Q: The target is lipoate–protein ligase from Alcaligenes, or possibly one domain of it: MHAEYKVPGGKLVVIDLDVKDHMIEQARLSGDFFLEPPEALSLINQALQGLSVNSSAEEIAAHVSRALPKDIEMFGLDPQAIGVVVRRALA

The starting binder is a nanobody, numbered sequentially along its chain: EVQLVESGGGLVQPGGSLTLSCAASGFIDAPYTNAWYRQAPGKKRELVAYITNSGSTYYMDSVKGRFTISRDNAKNSVYLQMNSLRAEDTAVYYCAKYYFLRDGGINYYKPYWGQGTLVTVSS

Here is the predicted structure of the unmutated complex.
Amino acid sequence: MHAEYKVPGGKLVVIDLDVKDHMIEQARLSGDFFLEPPEALSLINQALQGLSVNSSAEEIAAHVSRALPKDIEMFGLDPQAIGVVVRRALA
Amino acid sequence: EVQLVESGGGLVQPGGSLTLSCAASGFIDAPYTNAWYRQAPGKKRELVAYITNSGSTYYMDSVKGRFTISRDNAKNSVYLQMNSLRAEDTAVYYCAKYYFLRDGGINYYKPYWGQGTLVTVSS
């Protein structure tokens, strides 16, 4: 499953999802954003694993936000944008 | 193995200019982002600028309009043009290259770092 979202005032965000048994099995976030430290990419992808395909964009964003250390910096992207692009891929 | 070597640092007066270069050796056939960081004594390392594989750029607020990141893919090099330099720009500058890799259906960034080049802005 695949979707793209150009964040208003931000960057292009791309998601690829593998779904199994009504849950996200694997997530692959990419795009023109940047994460500091770059290991945050893996943390976001791990946080998306196991989420229900029925999760709302807001529930996804909240889950990602809780899973990330508070000292992570995101450039051109935020947890809300992740929620939007993942919900688009699941639609 | 990918190795990065910075050059172009030195002593410069306030208002002056420097061009930093970062030459990469080695090859990985994958998309990447180039970045410049800096670290002043006793301070956290901070992201100064980046340029993505697609050419999208970012600058920290304090350097916007003064610094320009650019890339020459034929020379496997990235540059930081620094104009209107100020004392607060004094730092060790590091280039970094983040390859976007896939392994077993999982994607991640793999970072490579240069050794740093010192920029001193002083009268």

What is the site like?

A: It includes the target's aromatic F34 and F75, charged K11, D32 and E36, a strand from Q26 to S30, and a helix bearing P38, L41 and N45. All structures and binding effects here are predicted, not measured.

Q: What verdict would you give the binder substitution Y58T?

A: Neutral; predicted binding is flat. This CDR2 position trades packing on target F75 for a hydrogen bond to target K11. Binder M60 picks up F75, while binder R45 loses its salt bridge to target E36. These changes may cancel, and the starting design remains the current lead.

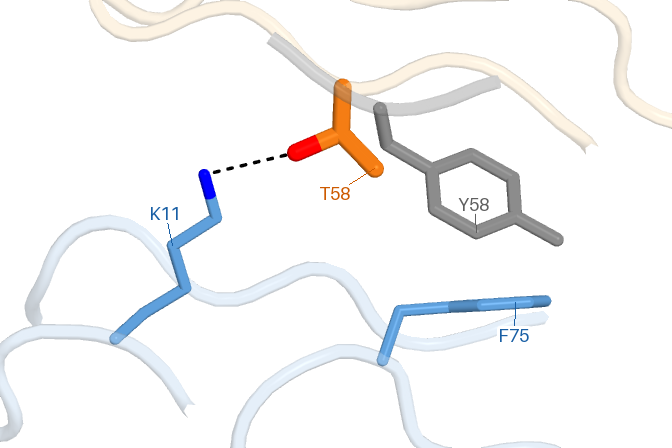
Y58T beside K11 and F75, with the old side chain gray, the new one orange and target residues blue. In every panel, a dashed line is a polar contact in that particular model; the text goes by what most predictions agree on, which may be fewer bonds.

Q: What's the likely effect of T33M+I106T?

A: Likely a gain in binding, and this mutant becomes the current lead. In CDR1, methionine rests against target F34, as threonine does. In CDR3, I106 has no stable contact, whereas T106 hydrogen-bonds to the target's A27 backbone and N45. Some CDR2 contacts shift or disappear. The new hydroxyl plausibly helps, but neither substitution is tested alone.

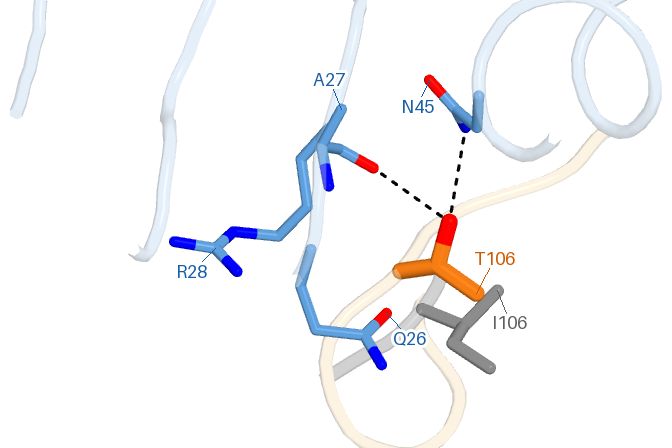
I106T with target Q26, A27, R28 and N45.

Q: Does G105M+N107I enhance binding?

A: No, it sharply reduces predicted binding. M105 exchanges a backbone hydrogen bond to target R28 for packing on target Q26. I107 still touches R28 but lacks asparagine's bonds to the target's L29 backbone and N45, and binder T106 lets go of target A27. Hydrophobic contact seems a poor replacement for this polar network.

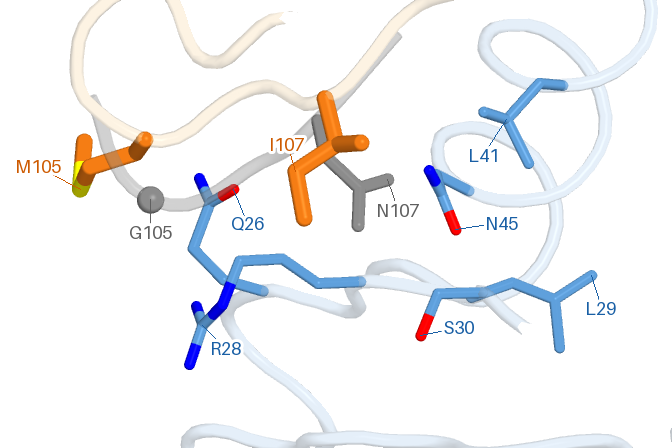
G105M+N107I with target Q26, R28, L29 and N45.

Q: Does G105Q do anything to binding at all?

A: Yes, it is predicted to weaken it. Glutamine keeps the backbone bond to target R28 and adds contact with target Q26, but binder T106 loses both its hydrogen bonds. A side chain here may displace its neighbour.

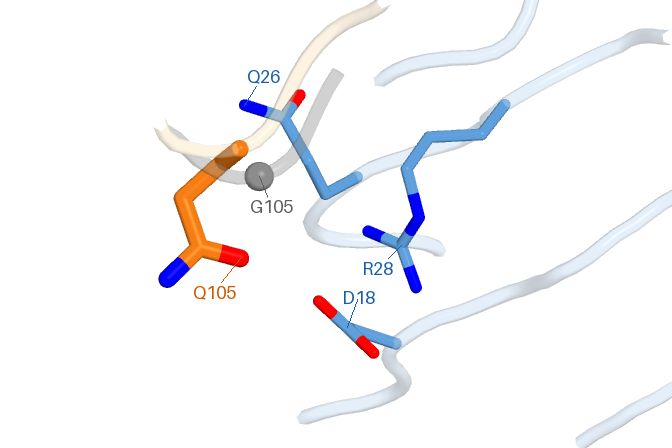
G105Q with target D18, Q26 and R28.

Q: What do you predict for complex formation with T52S?

A: It is predicted to be favoured, so T52S joins the current lead. Serine keeps the hydrogen bond to target D32 and also packs against it. Binder A35 and Y37 gain contact with target F34, and binder Y50 leaves target F75 and bonds to the D32 backbone, although binder S56 loses its D32 bond. Removing a methyl group may let this face settle closer.

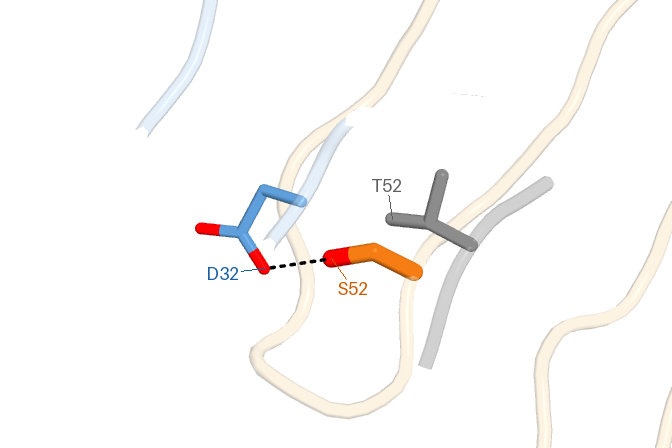
T52S with target D32.

Q: Would R102Y count as affinity-maturing?

A: No, computed affinity stays flat, and arginine is kept. Tyrosine preserves the packing on target R28 and removes a pairing of positive charges. However, binder R45 loses its salt bridge to target E36, which may offset any relief.

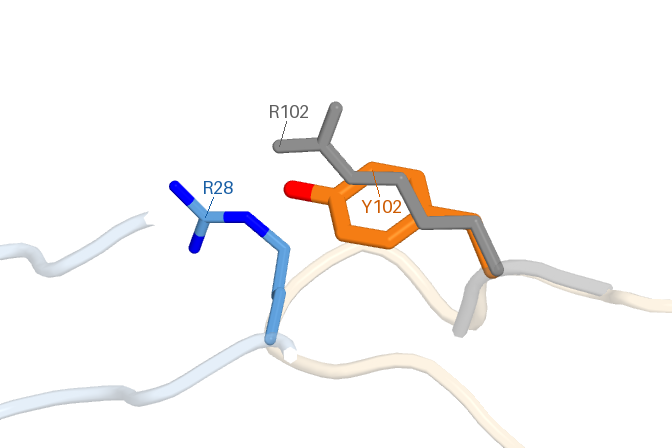
R102Y with target R28.

Q: What's your verdict on S56R?

A: Strongly unfavourable; predicted binding falls a long way. Serine hydrogen-bonds to target K11 and sits against target D32. Arginine cannot be placed reliably, so its contacts offer no explanation, though a long cation beside lysine is plausibly a poor fit.

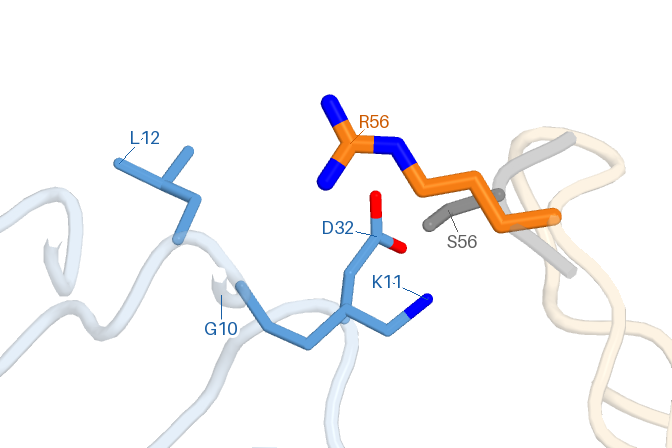
S56R with target G10, K11, L12 and D32.

Q: What is N107Q likely to do?

A: Likely a loss in binding. Glutamine retains the contacts with target R28 and L29 and the backbone bond to target N45, but drops the side-chain bond to N45. Binder G105 and T106 also lose their hydrogen bonds, suggesting that one extra methylene pushes the loop out of position.

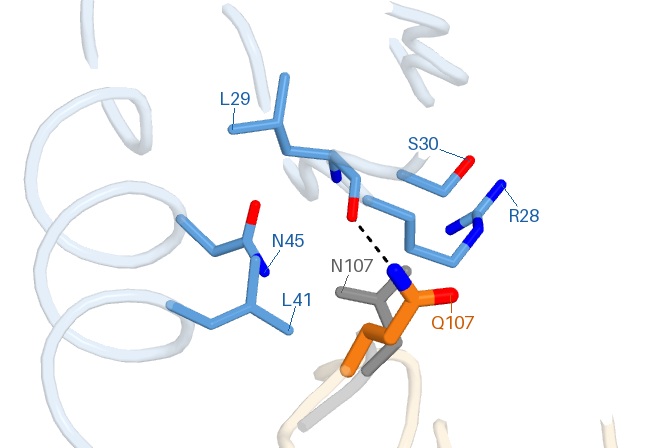
N107Q with target R28, L29 and N45.

Q: Does the Y50F mutant enhance binding?

A: No, modelled binding is much weaker. Without its hydroxyl, this CDR2 ring loses the bond to the target's D32 backbone and moves from target F33 and F34 to F34 and F75. Binder A35 and Y37 lose F34, and binder S56 loses D32. The hydroxyl appears to position the surrounding face.

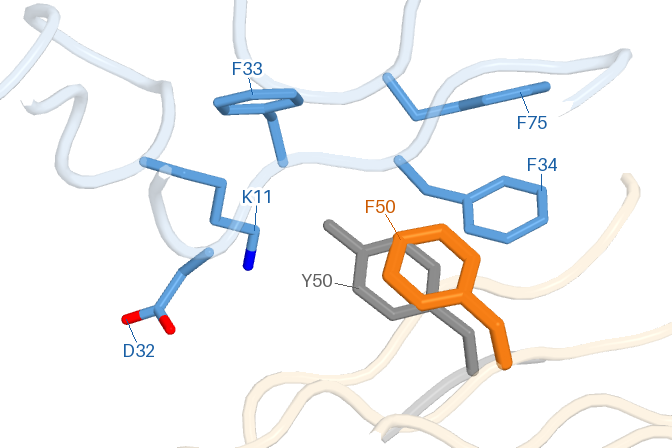
Y50F with target D32, F33, F34 and F75.

Q: Does Y58N make any difference?

A: Yes, it is expected to weaken binding. Tyrosine lies against target F75, while asparagine only grazes target K11 and F75. Threonine's tolerance here suggests that the ring is dispensable when other contacts compensate, and asparagine brings no firm replacement.

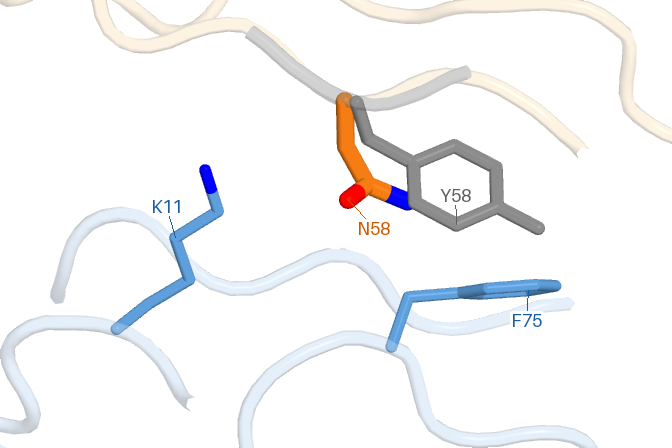
Y58N with target K11 and F75.

Q: How should F100I affect complex formation?

A: Complex formation is predicted to be favoured, making this mutant the current lead. Phenylalanine touches target L41, whereas isoleucine has no lasting target contact. Binder N107 now reaches L41, and binder G105 switches its backbone bond from target R28 to Q26. The smaller residue may let CDR3 seat better, though no direct contact explains the gain.

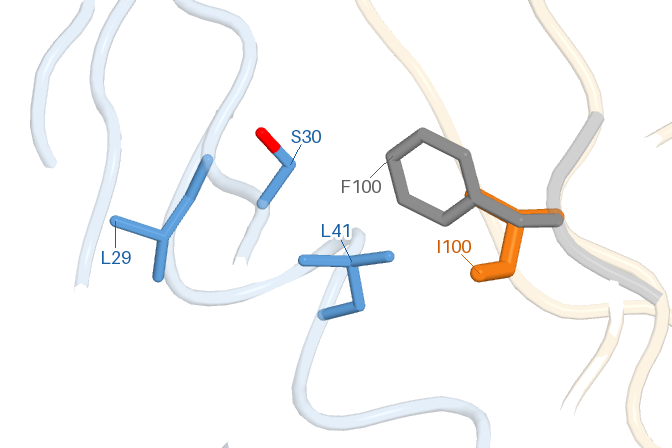
F100I with target L29, S30 and L41.

Q: Would Y98W mature affinity?

A: No, predicted affinity is about the same, so tyrosine stays. Both rings lie against target F34 and P38. Tryptophan adds target L35 but gives up a hydrogen bond to target E36, apparently an even trade.

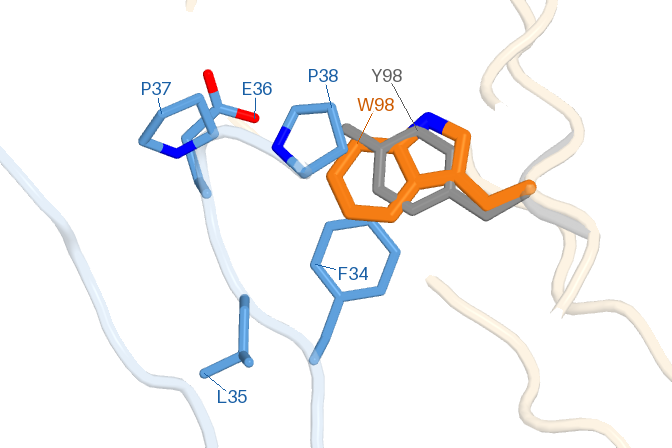
Y98W with target F34, L35, E36 and P38.

Q: How would you judge G105S+N107Q?

A: Very unfavourable; computed binding drops steeply. S105 hydrogen-bonds to and packs against target Q26, replacing glycine's backbone bond, and binder Y50 gains a bond to the target's F34 backbone. But Q107 loses target L41 and the side-chain bond to target N45, while binder T106 loses both its bonds. This resembles N107Q on an earlier lead, leaving serine's share uncertain.

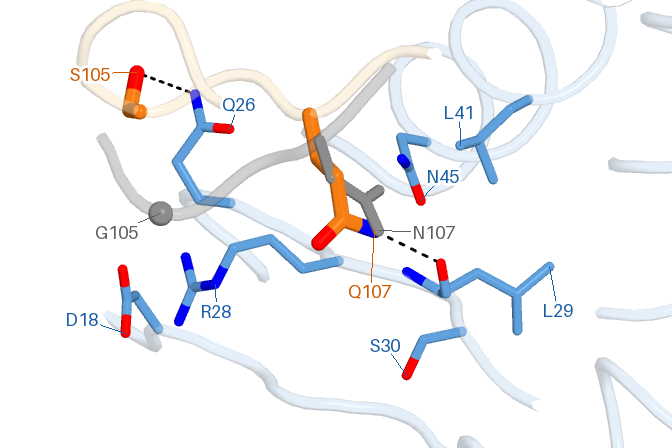
G105S+N107Q with target Q26, R28, L41 and N45.

Q: What's the likely effect of R102K+N107R?

A: Likely a large loss in binding. K102 leaves a positive charge near target R28 without packing against it. R107 engages target S30 but gives up target R28, L29, L41 and the side-chain bond to N45. Binder G105 and T106 lose their bonds too. Bulk at 107 is a plausible cause, but the substitutions are not separated.

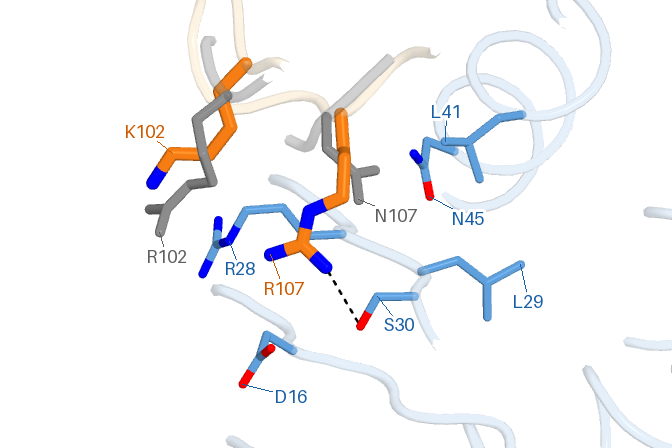
R102K+N107R with target R28, L29, S30 and N45.

Q: Does M33L improve binding?

A: No, predicted binding is essentially unaltered, and methionine stays. Leucine also rests on target F34, although binder A35 loses its contact with that ring. Either hydrophobic side chain seems adequate.

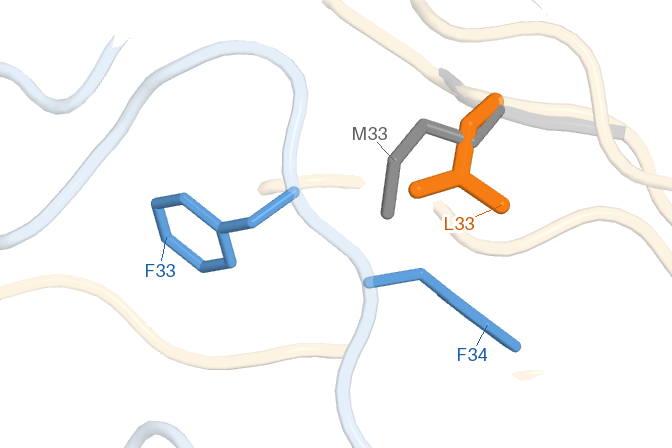
M33L with target F33 and F34.

Q: Does A30P do anything to binding?

A: Yes, it is predicted to weaken it greatly. Neither residue makes a steady target contact at this CDR1 position. Yet binder Y98 and G105 lose their bonds to target E36 and Q26, with G105 turning to target R28, and binder N107 slips off target L41. Proline's restricted backbone may distort the loops from a distance.

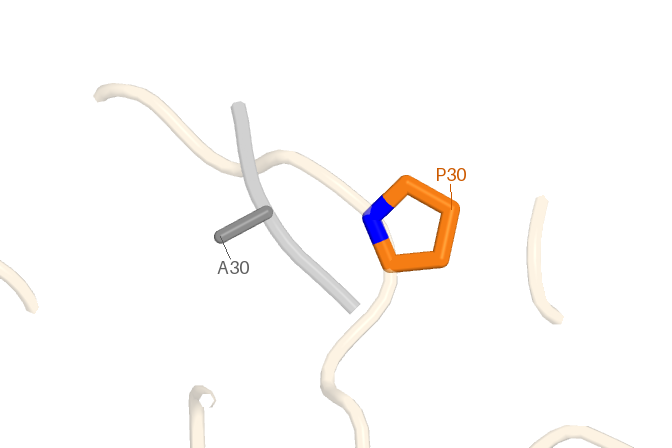
A30P, with the old binder laid onto the new pose and no target residue close enough to draw.

Q: What's your prediction for S54R?

A: It is predicted to leave complex formation about the same, so serine is kept. A hydrogen bond to target D32 gives way to packing on that residue, and no salt bridge appears despite the opposite charges.

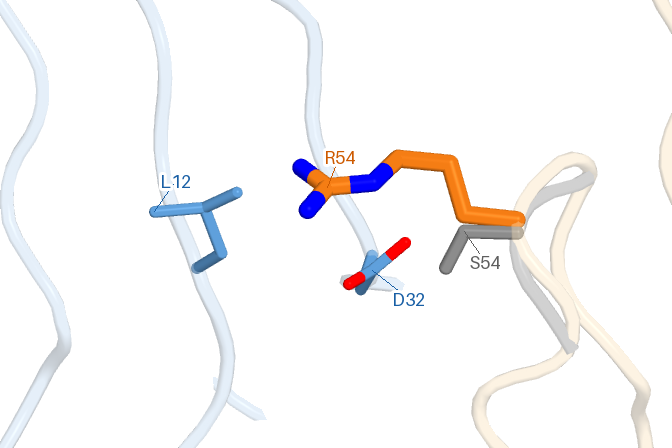
S54R with target L12 and D32.

Q: Which design comes out best overall?

A: The one carrying T33M+T52S+F100I+I106T, which has a confidently modelled interface and is predicted to bind far better than the start: EVQLVESGGGLVQPGGSLTLSCAASGFIDAPYMNAWYRQAPGKKRELVAYISNSGSTYYMDSVKGRFTISRDNAKNSVYLQMNSLRAEDTAVYYCAKYYILRDGGTNYYKPYWGQGTLVTVSS

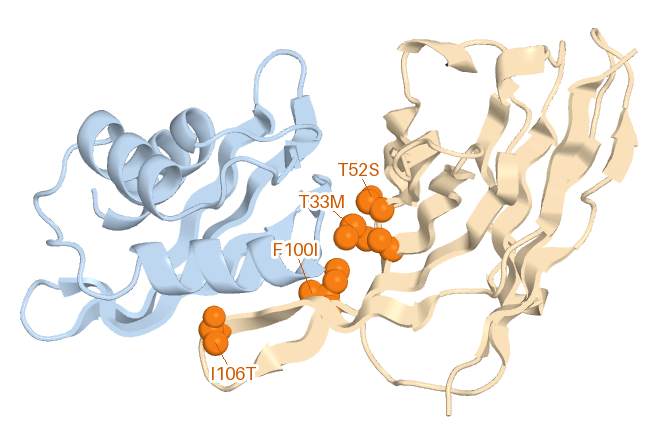
The final complex, with the target pale blue, the binder pale orange and side chains that differ from the start as orange spheres.

Q: What does this target want from a binder?

A: The predictions favour hydrophobic and aromatic cover for target F34, supplied by binder M33, A35, Y37, L47, Y50 and Y98. Leucine serves at 33 and tryptophan at 98, but position 50 appears to need tyrosine's hydroxyl. Binder Y58 covers target F75, and Y109 lies against the target helix.

Around target K11 and D32, they favour small polar serines at binder 52 and 56, with more latitude at 54. Between the target's Q26–L29 strand and N45, they favour binder G105, T106 and N107 as a compact hydrogen-bonding unit, with isoleucine preferred over phenylalanine at 100. They disfavour adding a side chain at binder 105, longer or nonpolar residues at 107, arginine at 56, asparagine at 58 and proline at 30.